# Substitutions in a minibinder against a RelE/ParE family toxin

The target was a type II toxin-antitoxin system RelE/ParE family toxin from Cyanophyceae.

Target sequence: MTGSQKCLKVPTRNFERWLKRLIKRYKGSGNKQAFQMFISQLIDNLCIDPRPSNSALEPIPGKMTLPQELEFRKLRFAMPGLRGASGQGRLMYLINSVQNPIIIILVWIYTHEEFEGRPDEKSLQAALQDAINSLPGETDSSDNNGSSRQI

Starting binder: KKKKKKKKKKKKKKKESKRLFEKIYEKSFREFKRNLKKIKKYSKKGLTKEEEEEEEDVLDTIIFYFLLFRDFFLSQ

Backbone model:
């Protein structure tokens, strides 16, 4: 069942790095692919319902502010076939639902084996700032400074 | 006045959203193609353990990008 919802999914480099670590917990290509399909489905579901009951607002690190259109959230999920701390999955994401299509920025994915609470404040601040800075609106276009040619 | 200003703001926001979509799409497609090129590197026999791990990372990346953007890729 293809959930072809109109939604922009933006994986950050930090999210990709930490997802890769989780994929490696599964042995064999079949198990790895099943896990990746599971995560892809979680993200598709967020496109349908960005604020599901297993998601909550996540406190912003104290030394930063977010653009008003962005909302920081954490989704709780169970890692397939894992128990204890390593089965307690968390997906941190930013949403912009004031436009169409909505934008979901994937910031971090981890389990309680890596972080009992959440990633440290400084690392989280850096990941969020990088996620915000990767959006083109900050470095766009409407400023014409003549050095626009970059390859 | 107020209606004209609101319409101009909406048009600028739509232009910015289209540029965002194009940048994300182009980046994702570029990453997908880059990883496809990498996989040819590992088609040989006698890979070291390190090379086997690198191949797995590349395959995982290819599969995840395909799953994440499958509706776009399938509409090509």
């Amino acid at each position: 069942m293809t959930g072809s919802q109109k939604c922009l999914k933006v994986p950050t480099r930090n999210f990709e790095r930490w997802l890769k670590r989780l994929i490696k917990r599964y042995k064999g290509s079949g198990n790895k692919q099943a896990f990746q399909m599971f995560i892809s489905q979680l993200i598709d579901n967020l496109c349908i319902d960005p604020r599901p009951s297993n998601s909550a607002l996540e406190p912003i690190p104290g030394k930063m502010t977010l653009p008003q259109e962005l909302e920081f959230r954490k989704l709780r999920f169970a890692m397939p076939g894992l128990r204890g701390a390593s089965g307690q999955g968390r997906l941190m994401y930013l949403i912009n639902s004031v436009q169409n299509p909505i934008i979901i920025i994937l910031v971090w994915i981890y389990t309680h084996e890596e972080f009992e609470g959440r990633p440290d404040e400084k690392s989280l601040q850096a990941a969020l700032q990088d996620a915000i800075n990767s959006l083109p609106g900050e470095t766009d276009s409407s400023d014409n400074n003549g050095s626009s040619r970059q390859i | 006045k107020k209606k004209k200003k609101k319409k101009k703001k909406k048009k600028k926001k739509k232009k910015e959203s289209k540029r965002l979509f194009e940048k994300i799409y182009e980046k994702s497609f570029r990453e997908f193609k880059r990883n496809l090129k990498k996989i040819k590197k590992y088609s040989k026999k006698g890979l070291t353990k390190e090379e086997e791990e690198e191949e797995e990372d590349v395959l995982d990346t290819i599969i995840f990008y395909f799953l994440l953007f499958r509706d776009f890729f399938l509409s090509q």

Every structure here was modeled, so each effect on binding is a prediction, not a measurement.

## D57→H and R70→M

In the binder's second helix, D57 touched target K20 and formed a salt bridge with target K24, while R70 bonded to target S40 and D44. The predicted verdict was a loss. No reliable pose emerged, perhaps because two charge pairs disappeared together.

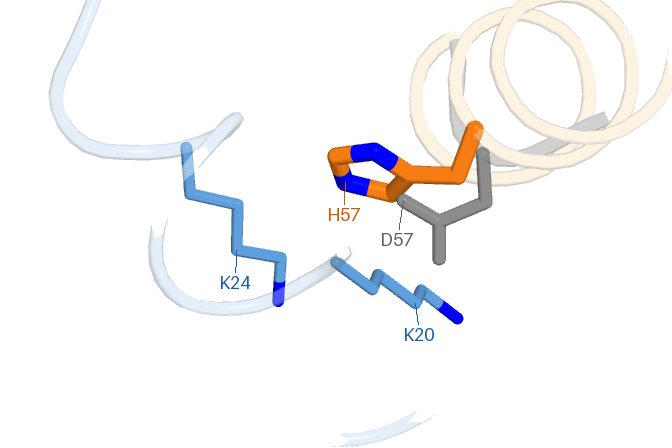
D57→H near target K20 and K24, with the old side chain gray, the new one orange and target residues blue. Here and below, any dashes link polar atoms that lie close in one sampled model; the description keeps to bonds found in a majority of the models.

## D57→W and I63→M

Besides replacing D57, this mutant changed I63, which lay against target Q33 and Q36. Against the running best, still the starting design, predicted binding was weaker. W57 kept target K20 but could not pair with K24, and M63 retained only target Q33. Either loss could have mattered.

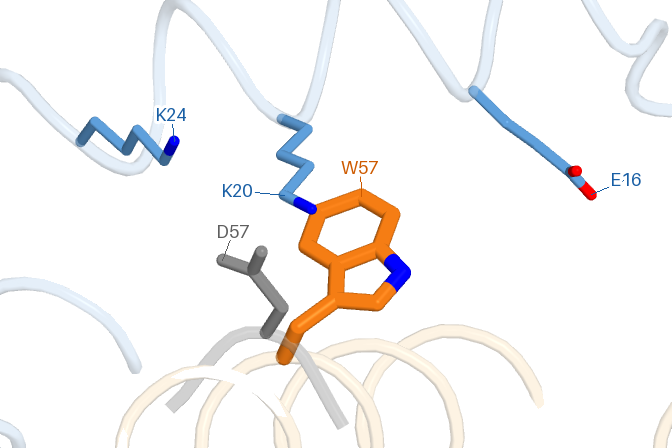
D57→W with target E16, K20 and K24.

## E16→R, L67→I and F69→W

Binder E16 grazed target D140, L67 contacted target Q36, M37 and S40, and F69 rested on target P11. When these substitutions were introduced, modeled binding held about steady. R16 found no lasting partner and I67 kept only target M37, but W69 added a hydrogen bond to the target's K9 backbone. Gains and losses may have canceled.

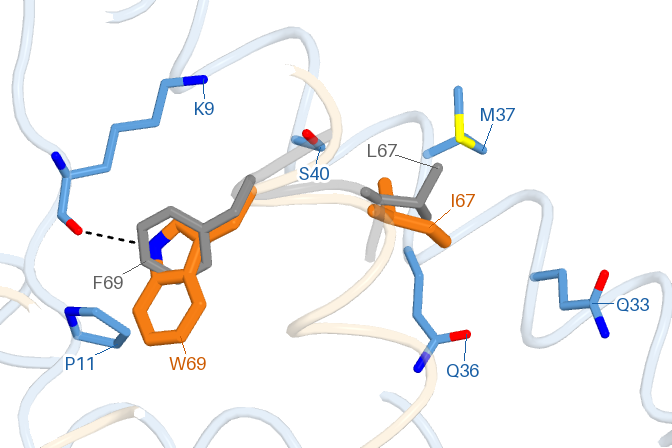
L67→I and F69→W with target K9, P11, Q36, M37 and S40.

## R19→Y, L20→F and F64→S

Binder R19 had no stable partner, L20 met target L8, I103 and P136, and F64 sat against target F15, L19 and I39. With these substitutions present, the predicted hold loosened. The complex could not be modeled confidently. Serine probably left the hydrophobic patch uncovered, though its effect was not isolated.

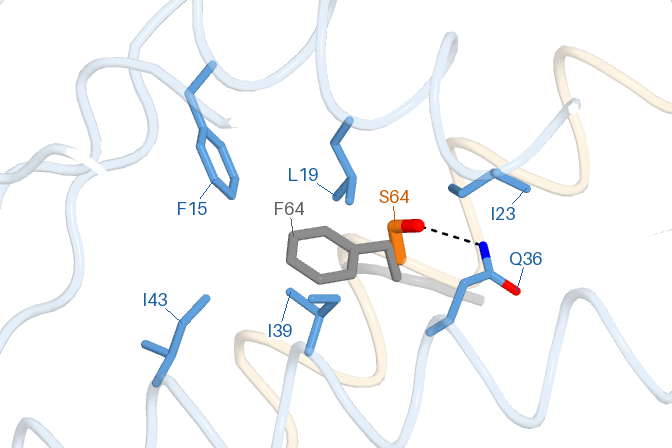
F64→S with target F15, L19 and I39.

## E56→L, D57→F and F69→I

Binder E56 brushed target K32, D57 paired with target K24, and F69 covered target P11. For this mutant, computed binding strength shrank sharply. No dependable pose was found. Removing two acids beside a lysine-rich surface was a plausible cause.

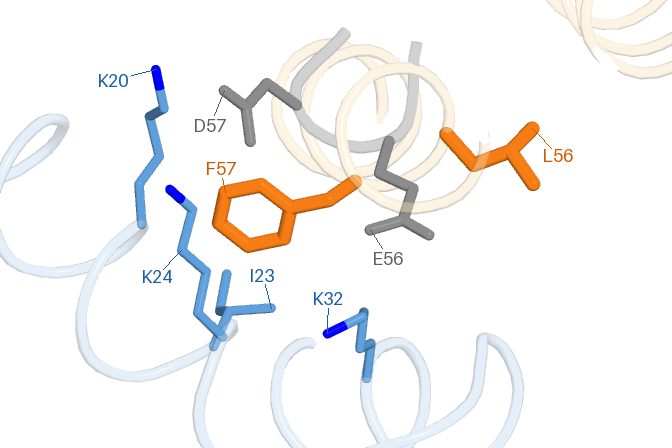
D57→F and E56→L with target K20, K24 and K32.

## S17→F and F21→Q

In the binder's first helix, S17 hardly reached target Q99, and F21 touched target L8. The predicted verdict was a gain, and the pair was carried forward. The pose shifted, with F17 against target L8 and P101 and Q21 still on L8. The new ring probably covered nonpolar surface that serine could not, although Q21 may have contributed.

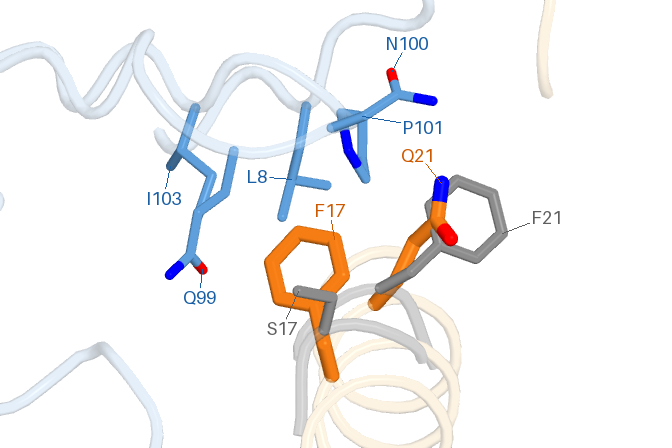
S17→F and F21→Q with target L8, Q99 and P101.

## F17→Y and K45→R

Binder F17 lay on target L8 and P101, while K45, in the loop, had no regular contact. Compared with the running best, this mutant was predicted to bind more weakly. Y17 added target Q99 and I103 and a hydrogen bond to the P101 backbone, and R45 remained unengaged. These extra contacts did not explain the decline.

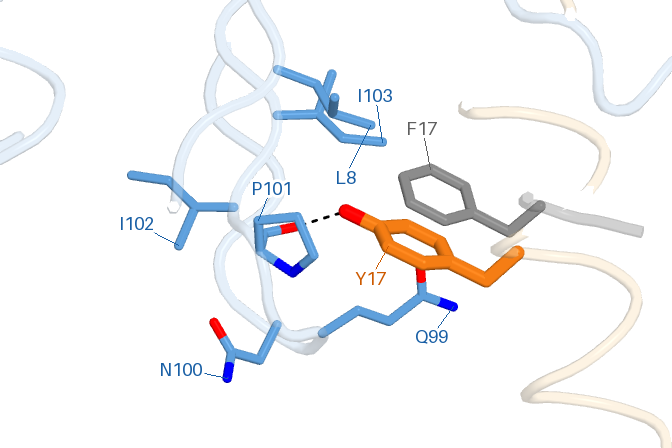
F17→Y with target L8, Q99, P101 and I103.

## K13→L and I63→L

Binder K13 made no persistent contact, and I63 touched target Q33 and Q36. Once both became leucine, predicted binding declined. L13 stayed unengaged and L63 kept the same partners, but binder D60 lost its bonds to target K32 and Q36. The altered shape at 63 may have fitted less well.

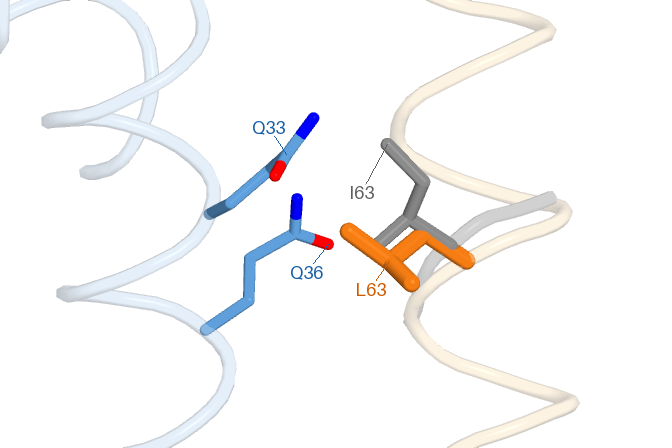
I63→L with target Q33 and Q36.

## K12→W and L67→F

Binder K12 had no settled partner, whereas L67 packed against target Q36 and M37 and made a backbone hydrogen bond with S40. With both aromatics present, the modeled hold loosened. The pose moved, W12 reached target E69, Q99 and I103, and F67 gained target Q33 but lost S40. The added bulk may have forced a poorer fit.

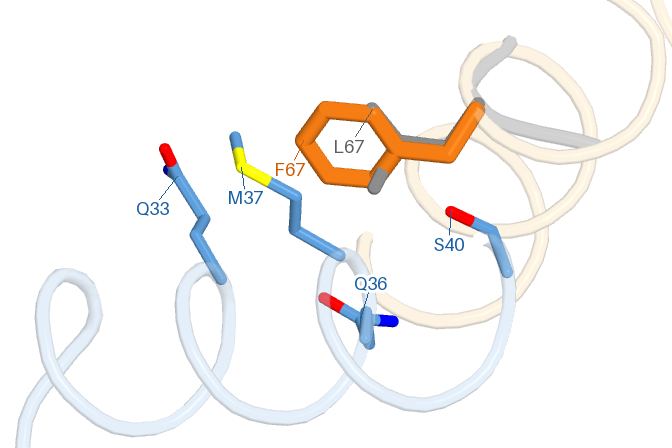
L67→F with target Q33, Q36, M37 and S40.

## K13→I, Y65→H and L68→E

Binder K13 was unengaged, Y65 hydrogen-bonded to target E16, and L68 nestled among target K9, P11 and I43. For this mutant, predicted binding strength fell steeply. It gave no trustworthy pose. Burying glutamate against proline and isoleucine would likely be costly, and histidine might not reach tyrosine's partner.

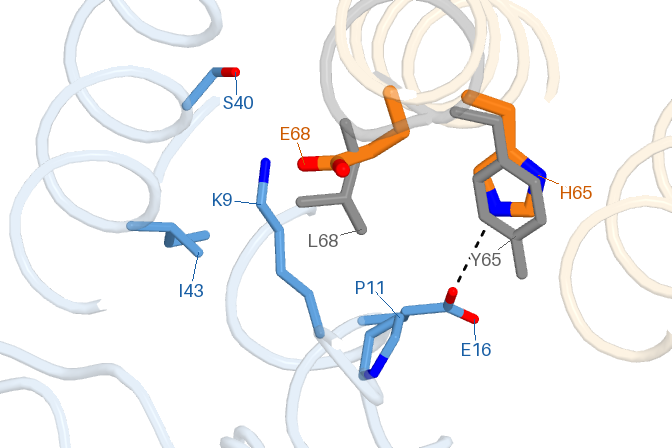
L68→E and Y65→H with target K9, P11, E16 and I43.

## E16→D, F17→L and E56→K

Binder E16 had no stable contact, F17 covered target L8 and P101, and E56 skimmed target K32. The computed verdict was a loss. L17 touched only target Q99, and neither D16 nor K56 held a partner. Leucine apparently could not stand in for the ring, and lysine at 56 may have been repelled by target K32.

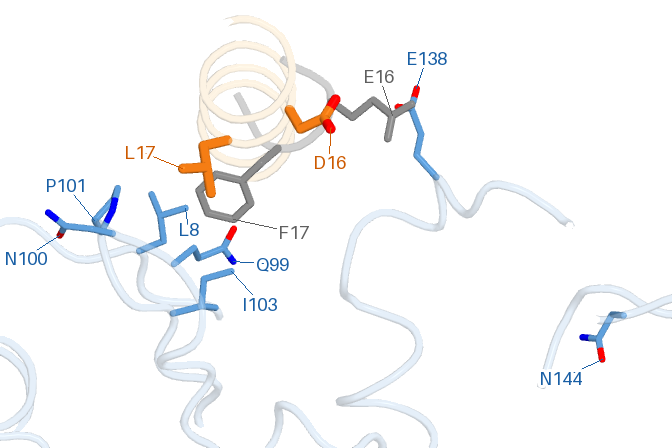
F17→L and E16→D with target L8, Q99, P101 and E138.

## I24→V, F64→L and F69→L

Binder I24 touched target L8 and V10, F64 spanned target F15, L19, Q36 and I39, and F69 met target K9 and P11. Against the running best, predicted binding was roughly equivalent. In a shifted pose, V24 met target V10 and P136, L64 kept only target L19, and L69 disengaged. New contacts, including a salt bridge from binder D71 to target K9, may have compensated.

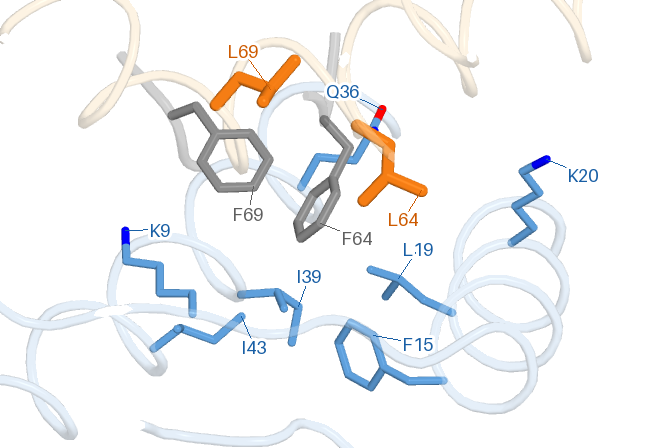
F64→L and F69→L with target K9, F15, L19 and I39.

## K12→T and F69→H

Binder K12 lacked a steady partner, and F69 leaned on target K9 and P11. When these substitutions entered the running best, modeled binding declined. T12 made no lasting contact, and H69 kept only target K9. Since L69 had lost both contacts in a neutral mutant, losing P11 was an incomplete explanation.

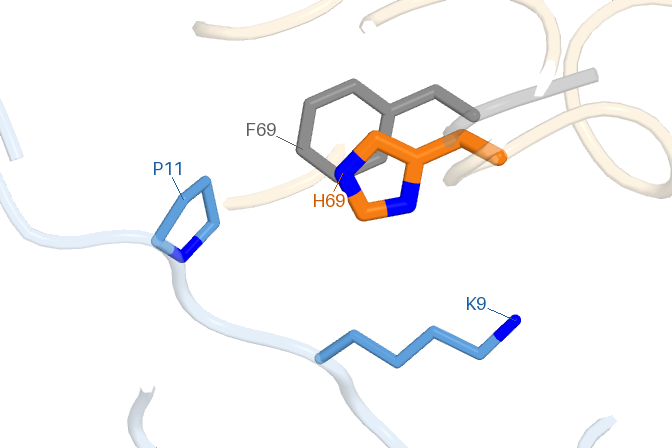
F69→H with target K9 and P11.

## E31→R and I63→F

Binder E31 had no regular contact, and I63 lay on target Q33 and Q36. With these substitutions present, the predicted hold tightened, and both were kept. R31 formed a salt bridge with target E16 and a hydrogen bond to the P11 backbone, despite the nearby positive charge of target R13. F63 extended onto target M37. Better charge pairing and broader packing probably outweighed binder D60's lost bonds to target K32 and Q36.

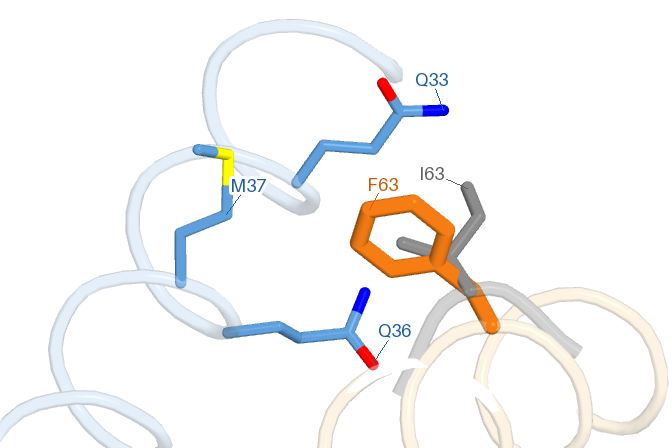
I63→F with target Q33, Q36 and M37.

## K23→L and D60→N

Binder K23 rested on target P136, and D60 on target I23. For this mutant, expected binding strength stayed about the same, so the running best was unchanged. Both new residues kept those partners, suggesting that neither contact required a charge.

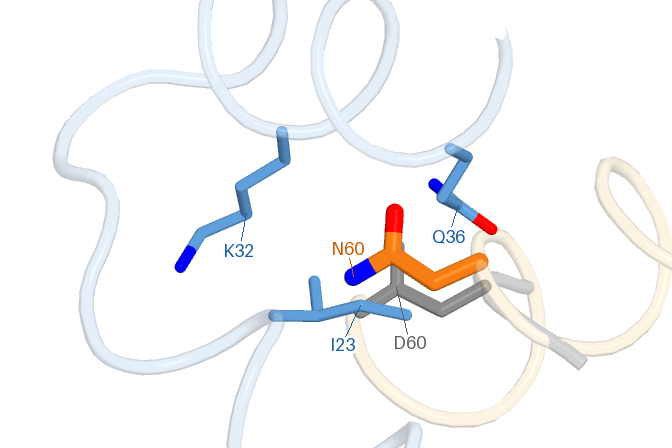
D60→N with target I23, K32 and Q36.

## I24→L and S28→Y

Binder I24 contacted target L8 and P136, while S28 scarcely reached target V10 and P11. The predicted verdict was a loss. Y28 packed against target P11 and hydrogen-bonded to its backbone, while L24 exchanged target L8 for V10. Binder L20 also slipped from target P101 to P136, so the first helix may have been seated less well.

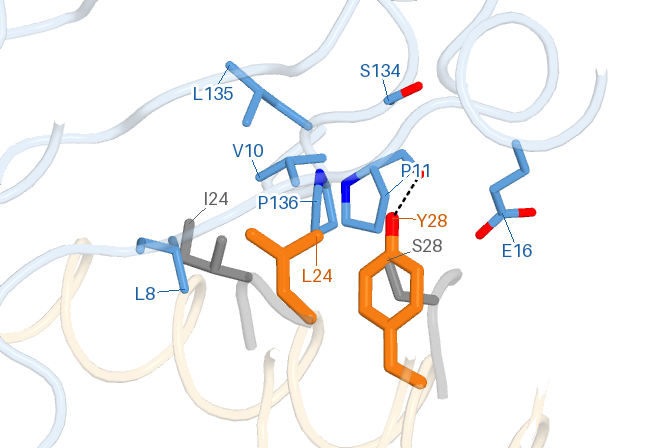
I24→L and S28→Y with target L8, V10, P11 and P136.

## E26→S, S28→Y and E56→D

Binder E26 had no stable partner, S28 grazed target V10 and P11, and E56 now formed a salt bridge with target K32. Relative to the running best, predicted binding was stronger, and all three were carried forward. Y28 again packed and hydrogen-bonded at target P11, S26 remained unengaged, and D56 only brushed target K32. Tyrosine plausibly helped, but its opposite outcome alongside L24 showed that accompanying substitutions mattered.

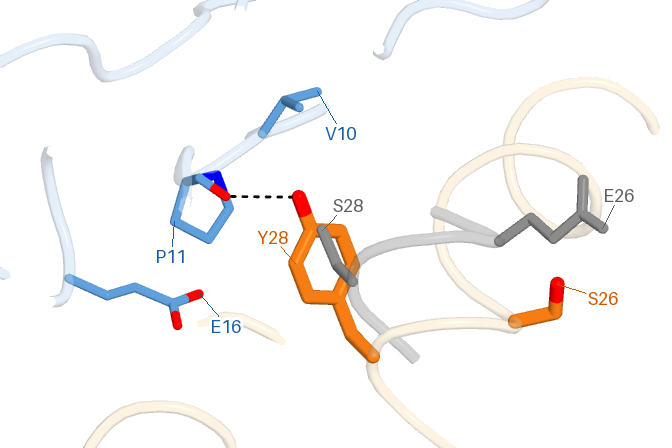
S28→Y and E26→S with target V10, P11 and E16.

## I24→L and I62→A

Binder I24 now touched only target P136, and I62 had no consistent target contact. When these substitutions were introduced, predicted binding dropped greatly. L24 moved to target L8 and V10, binder K23 also lost target P136, and A62 stayed unengaged. Both L24 mutants had fared worse, casting suspicion on leucine there, although alanine might have weakened the binder's own packing.

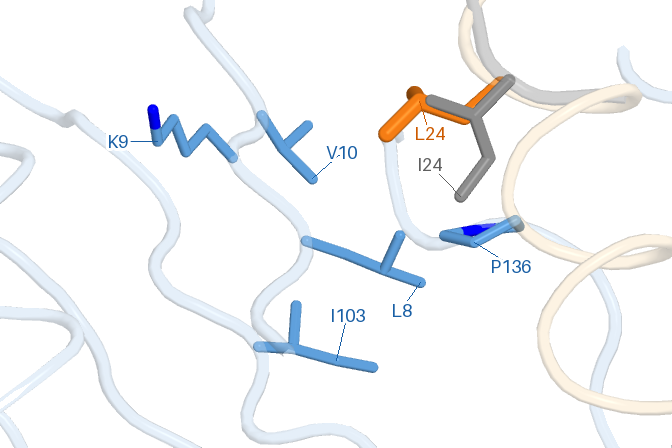
I24→L with target L8, V10 and P136.

## The final design

The overall best carried S17→F, F21→Q, E26→S, S28→Y, E31→R, E56→D and I63→F. It had a confidently modeled interface and was predicted to bind far better than the start.

Final binder: KKKKKKKKKKKKKKKEFKRLQEKIYSKYFRRFKRNLKKIKKYSKKGLTKEEEEEEDDVLDTIFFYFLLFRDFFLSQ

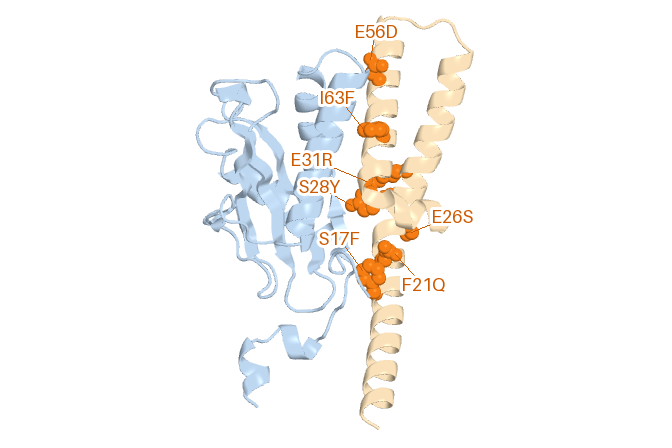
The final complex, with the target pale blue, the binder pale orange and side chains differing from the start as orange spheres.

## What the predictions favored

Because substitutions came in groups, preferences at single positions remained inferences.

On the binder's first helix, the predictions favored phenylalanine at 17 and leucine at 20 over target L8 and P101, with isoleucine at 24 against target P136. Tyrosines at 25 and 28 supplied both packing and hydrogen bonds to the target backbone at K9 and P11. Arginine at 31 complemented target E16.

On the second helix, they favored aspartate at 57 opposite target K24 and tyrosine at 65 for target E16. A hydrophobic face carried the rest: F63 and L67 over target Q36 and M37, F64 over target F15, L19 and I39, and L68 against target P11 and I43, with F69 also on P11.

The predictions argued against removing the acid at 57, placing polar side chains at 64, 68 or 69, and using tyrosine or leucine at 17, leucine at 24 or phenylalanine at 67. Extra contacts alone did not ensure stronger predicted binding.